Engineer: The target is a BTB domain-containing protein from Rhizoctonia solani: MAQQYEQKYTVCLQGHEFALRRSQIEFDGPNYFTACFLGDFREAETRRIELDRDPDLFRVVVSYLNGYVVLPLNEKSLPGGASLRPTLLNLRADAHFYQLDGLLKACDEEFDRRKSRYIVLGFKYRLYDHEVENAEVHGETCE

The starting binder is a nanobody: EVQLVESGGGLVQAGGSLRLSCVASGISLGGRIPAWYRQPPGNERDWVATIHGGYISYADSVKGRFTVSRDNAKNTLYLQMNSLEPEDTATYYCWDFKRDIWGQGTLVTVSS

Structure prediction before any mutation:
Amino acid sequence: MAQQYEQKYTVCLQGHEFALRRSQIEFDGPNYFTACFLGDFREAETRRIELDRDPDLFRVVVSYLNGYVVLPLNEKSLPGGASLRPTLLNLRADAHFYQLDGLLKACDEEFDRRKSRYIVLGFKYRLYDHEVENAEVHGETCE
Amino acid sequence: EVQLVESGGGLVQAGGSLRLSCVASGISLGGRIPAWYRQPPGNERDWVATIHGGYISYADSVKGRFTVSRDNAKNTLYLQMNSLEPEDTATYYCWDFKRDIWGQGTLVTVSS
């Protein structure tokens, strides 16, 4: 017998429907979905949320709620030909709106990693260009 | 320390209006999901309204009569109650979802 009592919760964004399981909405602790669907709000009765937010970004959010690692973003896989940095900024905005603290932290860490990597790579890349664009930096790089 | 303090309750005639305030301290309401609840005498607490970003939701019993709003500069949640009915008599509470923190409540009495 299939487990038929598991409730499905609908999030509709700009006409695109996503059906979520309870385990997905609870994945990242107390959040917007748990407040709406598991509390006393109207959406707990209707099991439906209507939003104007980006459904393509929500596909990334759903992957996260399934427990997948969604960062760093693959620029070639971005929806609608979007650029990487705006997409990461918008994903962070959605993580904040949905109150997905784990995803928000992951976005902040990715920004921090990219800043540090860009600064380090920027110095190395200039030295690369100067030293024939190789991985070696100053020729005395580490062991 | 997170605290929520409601005010603005009182006695009002049926058909009248009141505006309730909930001042938050220790948290910023701007990034949270605050809500209004009410507890009629001798009954359980009922959800009234919620505001999150630009998304607002009301219980069917108050829709069209009550308006929730927020002033982030004053860190204050408001409930404008119009066309009040005796059935709206209750102690009104504000609530923060994330911390599960309640205010002490403000009494609204609507006489016929």

Where does it sit?

Analyst: Numbering each chain sequentially, it covers the target's Tyr32, Phe41 and Phe97, with charged Asp40, Arg42, Glu43 and Asp101 nearby. All structures and binding outcomes here are computed, not measured. Each mutant is compared with the template, the best design so far.

Engineer: Binder Lys98 in CDR3 forms a salt bridge with target Asp101 and hydrogen-bonds to the backbone of Pro30 and Gln99. Is isoleucine in place of Lys98 a downgrade?

Analyst: Yes, a large predicted downgrade, with no reliable placement on the target. Isoleucine's side chain offers neither charge nor hydrogen bonds, so an anchor is probably lost.

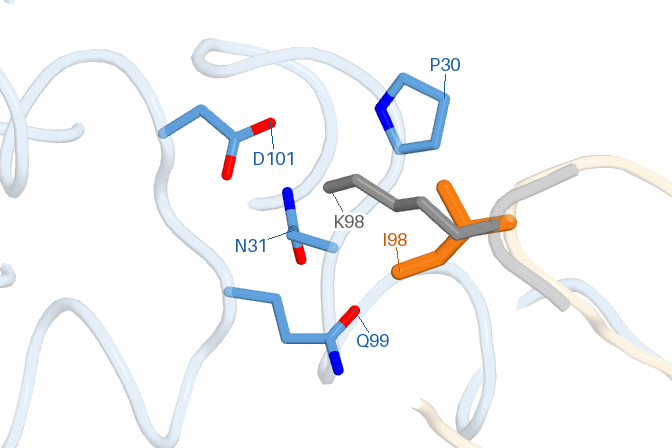
Isoleucine in place of Lys98, overlaid on the template's pose near target Pro30, Gln99 and Asp101, with the old side chain gray, the new orange and the target blue. The close-ups each come from a single predicted structure, whose polar contacts are dashed; the description keeps to bonds found in a majority of the models.

Engineer: Binder Ser57 in CDR2 grazes target Arg42 and Glu43. How does arginine in place of Ser57 affect binding?

Analyst: Very negatively, the predictions say. It pairs with Glu43, but binder Ala35 loses target Phe41 and binder Trp47 loses Arg42. A positive charge beside Arg42 may cost more than the salt bridge returns.

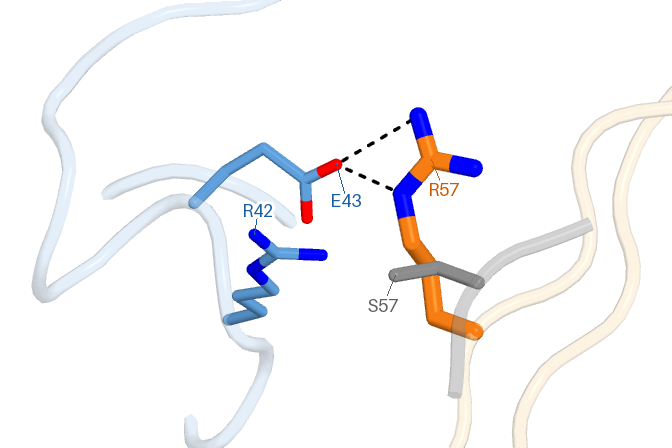
Arginine in place of Ser57, beside target Arg42 and Glu43.

Engineer: Binder Ile33 in CDR1 rests against target Tyr32, Phe41 and Gln99. Does arginine in place of Ile33 make a weaker or stronger partner?

Analyst: Much weaker, as modelled, and no dependable pose emerges. Burying a charge against those aromatic rings is probably costly.

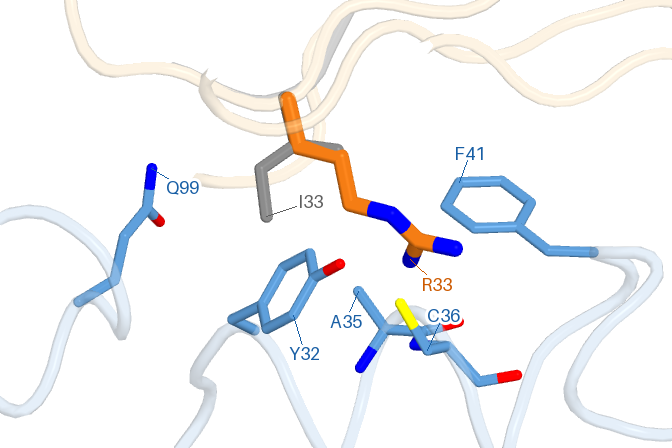
Arginine in place of Ile33, overlaid on the template's pose near target Tyr32, Phe41 and Gln99.

Engineer: Take isoleucine in place of Thr50, phenylalanine in place of Tyr55, alanine in place of Ser57 and phenylalanine in place of Tyr58. Thr50 touches target Phe41; Tyr55 touches Leu51 and Phe97 and hydrogen-bonds to Asp52's backbone; the others skim Arg42, and Ser57 also Glu43. How does this mutant stack up?

Analyst: Far behind the template in the predictions, with its position uncertain. Every mutation removes a hydroxyl, but none can be blamed individually.

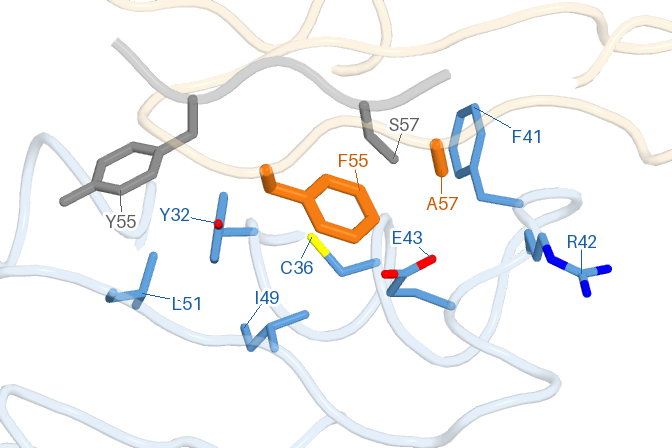
Phenylalanine in place of Tyr55 and alanine in place of Ser57, near target Arg42, Glu43 and Leu51.

Engineer: Consider isoleucine in place of Arg32, serine in place of Thr50, tryptophan in place of Tyr58 and arginine in place of Lys98. Arg32 brushes target Gln99, while the others meet Phe41, Arg42 and the Asp101 region, respectively. Is this a downgrade?

Analyst: Yes, a steep computed downgrade, without a trustworthy pose. Keeping the charge at binder position 98 is not enough here, though any of the mutations could be responsible.

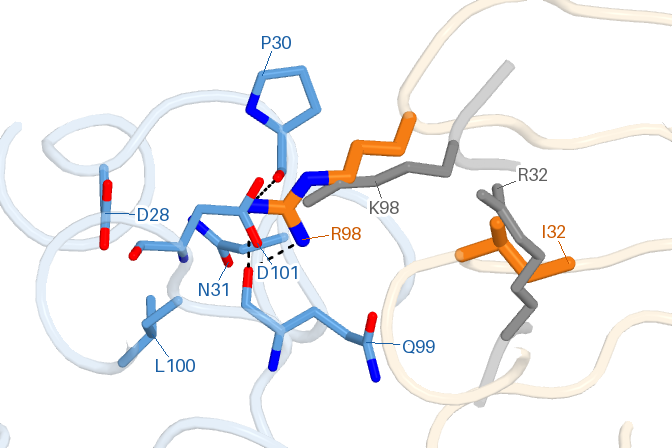
Arginine in place of Lys98 and isoleucine in place of Arg32, near target Pro30, Gln99 and Asp101.

Engineer: What is the impact of tryptophan in place of Ile33, against target Tyr32 and Phe41, with asparagine in place of Lys98, the partner of Asp101?

Analyst: Strongly negative, by prediction, and the docking is unresolved. Asparagine gives up the charge and tryptophan may crowd the rings; their effects cannot be separated here.

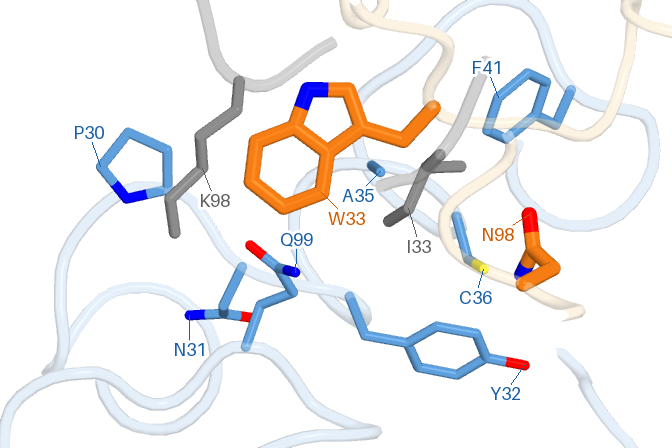
Tryptophan in place of Ile33 and asparagine in place of Lys98, near target Pro30, Tyr32, Phe41 and Gln99.

Engineer: Take leucine in place of Ile33, at that same aromatic patch, and phenylalanine in place of Gly53, which has no regular contact. Weaker or stronger?

Analyst: Stronger, as predicted, so this becomes the template. Leu33 keeps target Tyr32 and Phe41 but leaves Gln99, which binder His52 now lies against. Phe53 reaches target Phe97. Covering that ring plausibly helps, though either mutation may contribute.

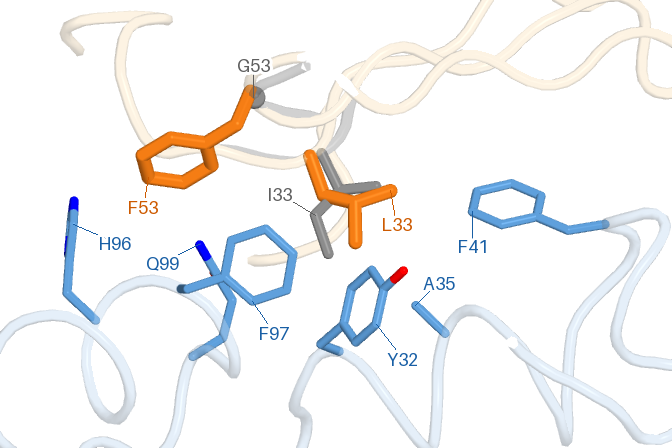
Leucine in place of Ile33 and phenylalanine in place of Gly53, near target Tyr32, Phe41 and Phe97.

Engineer: How does a mutant with leucine in place of Thr50, isoleucine in place of Tyr55, aspartate in place of Ser57 and lysine in place of Arg99 compare? Thr50 meets target Phe41, Tyr55 meets Leu51, Asp52 and Phe97, Ser57 grazes Arg42 and Glu43, and Arg99 has no steady partner.

Analyst: Ahead in predicted binding, and it is the new template. Leu50 and Ile55 keep target Phe41 and Phe97, respectively, while Lys99 stays free. Asp57 forms a salt bridge with Arg42, despite nearby Glu43. Binder Phe53 gains target His96, and Tyr58's backbone bonds to Arg42, although Trp47 loses Asp40 and Arg42. Charge pairing and nonpolar packing may both help.

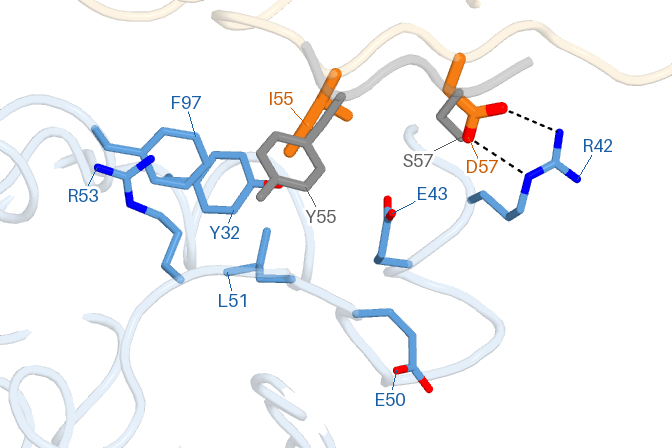
Isoleucine in place of Tyr55 and aspartate in place of Ser57, near target Arg42, Glu43 and Phe97.

Engineer: Binder Leu33 sits against target Tyr32 and Phe41. Is tryptophan in place of Leu33 a downgrade?

Analyst: Yes, a large one in the predictions. It additionally reaches target Ala35 and Cys36, but binder Ala35 and Trp95 lose Phe41. Its bulk probably pushes neighbours away.

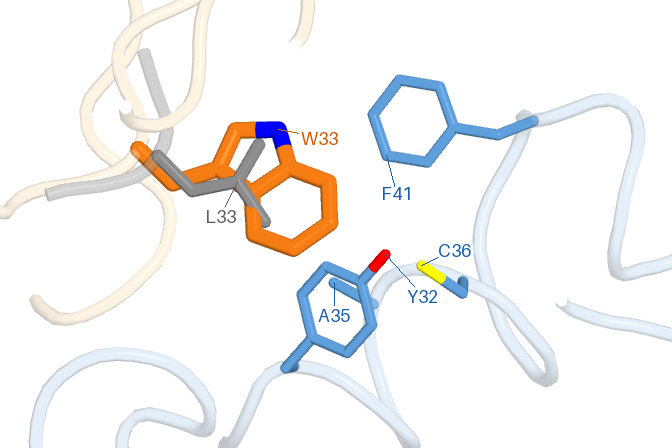
Tryptophan in place of Leu33, among target Tyr32, Ala35, Cys36 and Phe41.

Engineer: Binder Asp57 pairs with target Arg42, close to Glu43. What does glutamine in place of Asp57 do to binding?

Analyst: The expected effect is sharply negative. Glutamine hydrogen-bonds to Glu43, but the salt bridge goes, and binder Ala35 and Trp95 lose Phe41. Together with the arginine mutant, this suggests Arg42 is the more valuable partner.

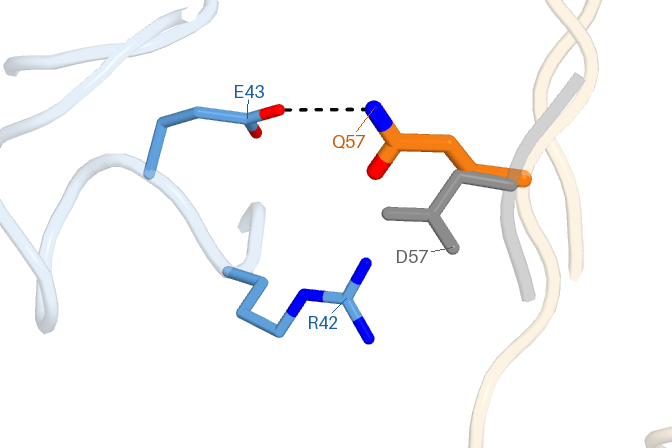
Glutamine in place of Asp57, beside target Arg42 and Glu43.

Engineer: Consider serine in place of Gly31, phenylalanine in place of Leu33, arginine in place of His52 and aspartate in place of binder Phe97. On the target, Gly31's backbone bonds to His96 and Gln99, and Leu33 covers Tyr32 and Phe41. His52 touches Tyr32, Phe97 and Gln99 and bonds to Phe97's backbone, while the binder's Phe97 covers Pro30, Asn31 and Ala35. Weaker or stronger?

Analyst: Much weaker, as computed, with no convincing pose. Putting charges into packed positions is a plausible cause, but no mutation is isolated.

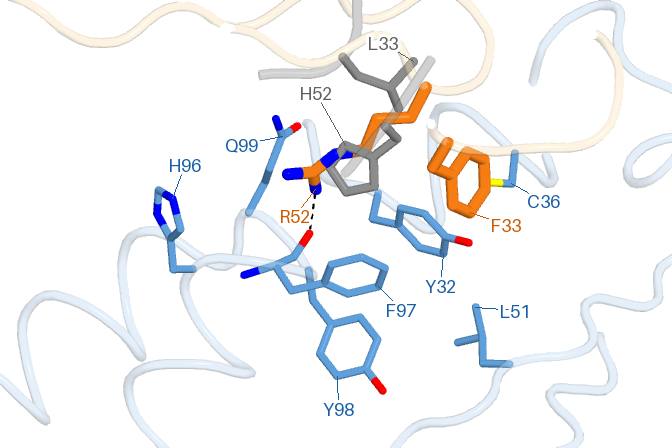
Arginine in place of His52 and phenylalanine in place of Leu33, near target Tyr32, His96, Phe97 and Gln99.

Engineer: Binder Pro34 in CDR1 has no consistent target contact. How does valine in place of Pro34 stack up?

Analyst: Ahead, by prediction, and it becomes the template. Valine makes no steady contact either, and binder Trp95 loses target Phe41, so contacts do not explain the gain. Replacing proline may let the backbone position its neighbours better.

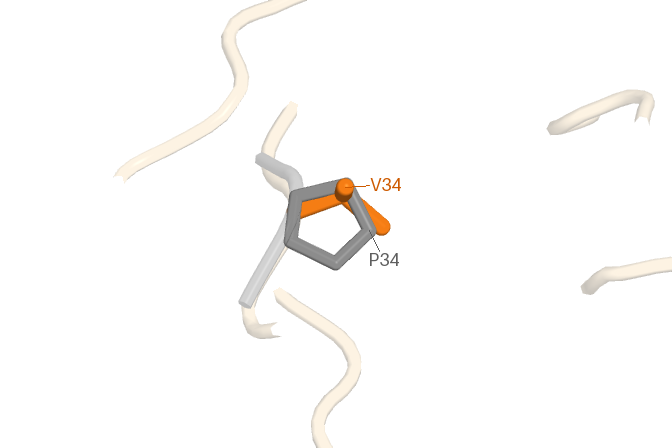
Valine in place of Pro34, with no target residue close enough to draw.

Engineer: Take phenylalanine in place of Leu33, against target Tyr32 and Phe41, and phenylalanine in place of Tyr58, whose backbone bonds to Arg42. A downgrade?

Analyst: No, essentially a lateral move in predicted binding, so the template stays. Phe33 adds target Ala35, and Phe58 keeps the backbone bond, which needs no hydroxyl. Binder Tyr37 gains Phe41, Ile55 gains Tyr32, and Trp47 bonds to Asp40's backbone. The extra contacts bring no clear benefit, though phenylalanine seems to fit where tryptophan does not.

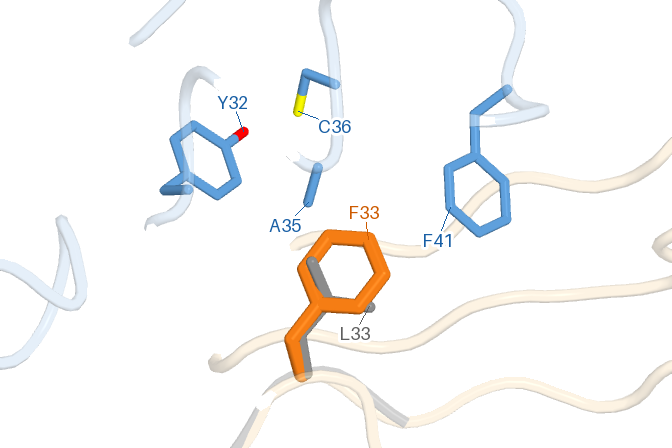
Phenylalanine in place of Leu33, among target Tyr32, Ala35, Cys36 and Phe41.

Engineer: Binder Ala35 touches target Phe41, and binder Phe53 lies against target His96 and Phe97. What is the impact of proline in place of Ala35 with glutamine in place of Phe53?

Analyst: Negative, the predictions indicate. Pro35 keeps Phe41, while Gln53 hydrogen-bonds to His96 and still touches Phe97. Binder Lys98 gains packing against Pro30, but Gly31 loses its bond to His96 and Leu33 loses Tyr32. Proline may distort CDR1, or glutamine may replace the ring poorly.

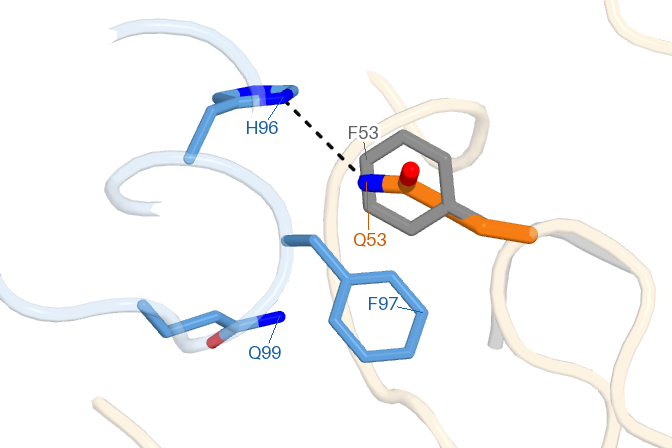
Glutamine in place of Phe53, near target His96, Phe97 and Gln99.

Engineer: With binder Leu33 against target Tyr32 and Phe41, does lysine in place of Leu33 make a weaker or stronger partner?

Analyst: Far weaker, as modelled, and it cannot be placed reliably. As with arginine, this nonpolar patch probably disfavors a buried charge.

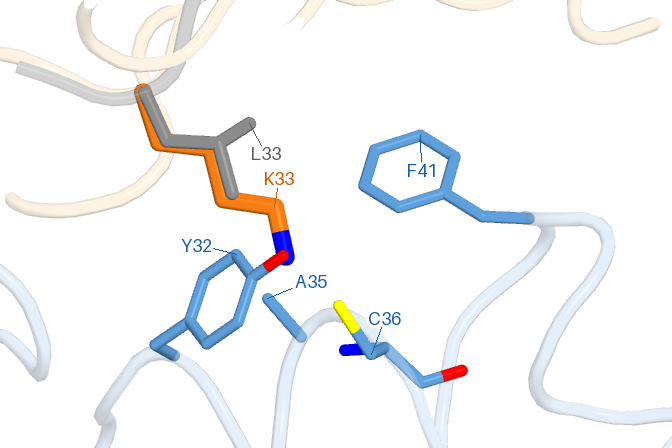
Lysine in place of Leu33, overlaid on the template's pose near target Tyr32 and Phe41.

Engineer: Which design is best overall?

Analyst: The template carrying Leu33, Val34, Leu50, Phe53, Ile55, Asp57 and Lys99. It has a confident interface and is predicted to bind far better than the start: EVQLVESGGGLVQAGGSLRLSCVASGISLGGRLVAWYRQPPGNERDWVALIHFGIIDYADSVKGRFTVSRDNAKNTLYLQMNSLEPEDTATYYCWDFKKDIWGQGTLVTVSS

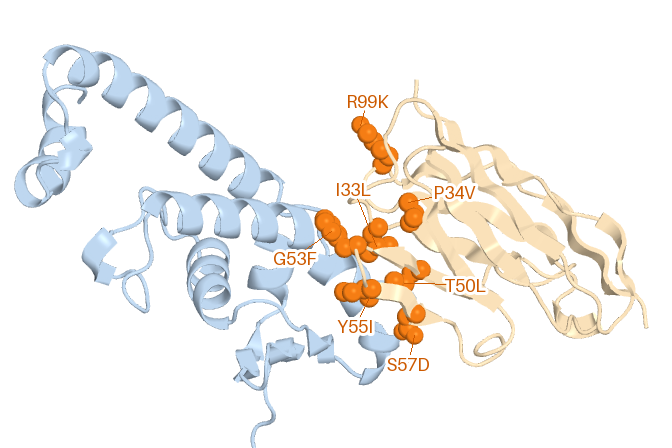
The final complex, with the target pale blue, the binder pale orange and side chains that differ from the start as orange spheres.

Engineer: What does this target want from a binder?

Analyst: The predictions favor nonpolar cover for its aromatic rings: a medium-sized hydrophobic residue at binder position 33 against Tyr32 and Phe41, Leu50 on Phe41, and Phe53 and Ile55 on target Phe97. Those last three arrive alongside other mutations, so their individual worth is uncertain. Binder Gly31, Tyr37, Trp47, His52 and Phe97 also remain in the interface.

At the edges, the predictions favor opposite charges, with binder Lys98 facing target Asp101 and binder Asp57 facing Arg42. They also prefer valine to proline at binder position 34. They disfavor positive charge or tryptophan at 33, removing the lysine at 98, and pursuing target Glu43 at the expense of Arg42.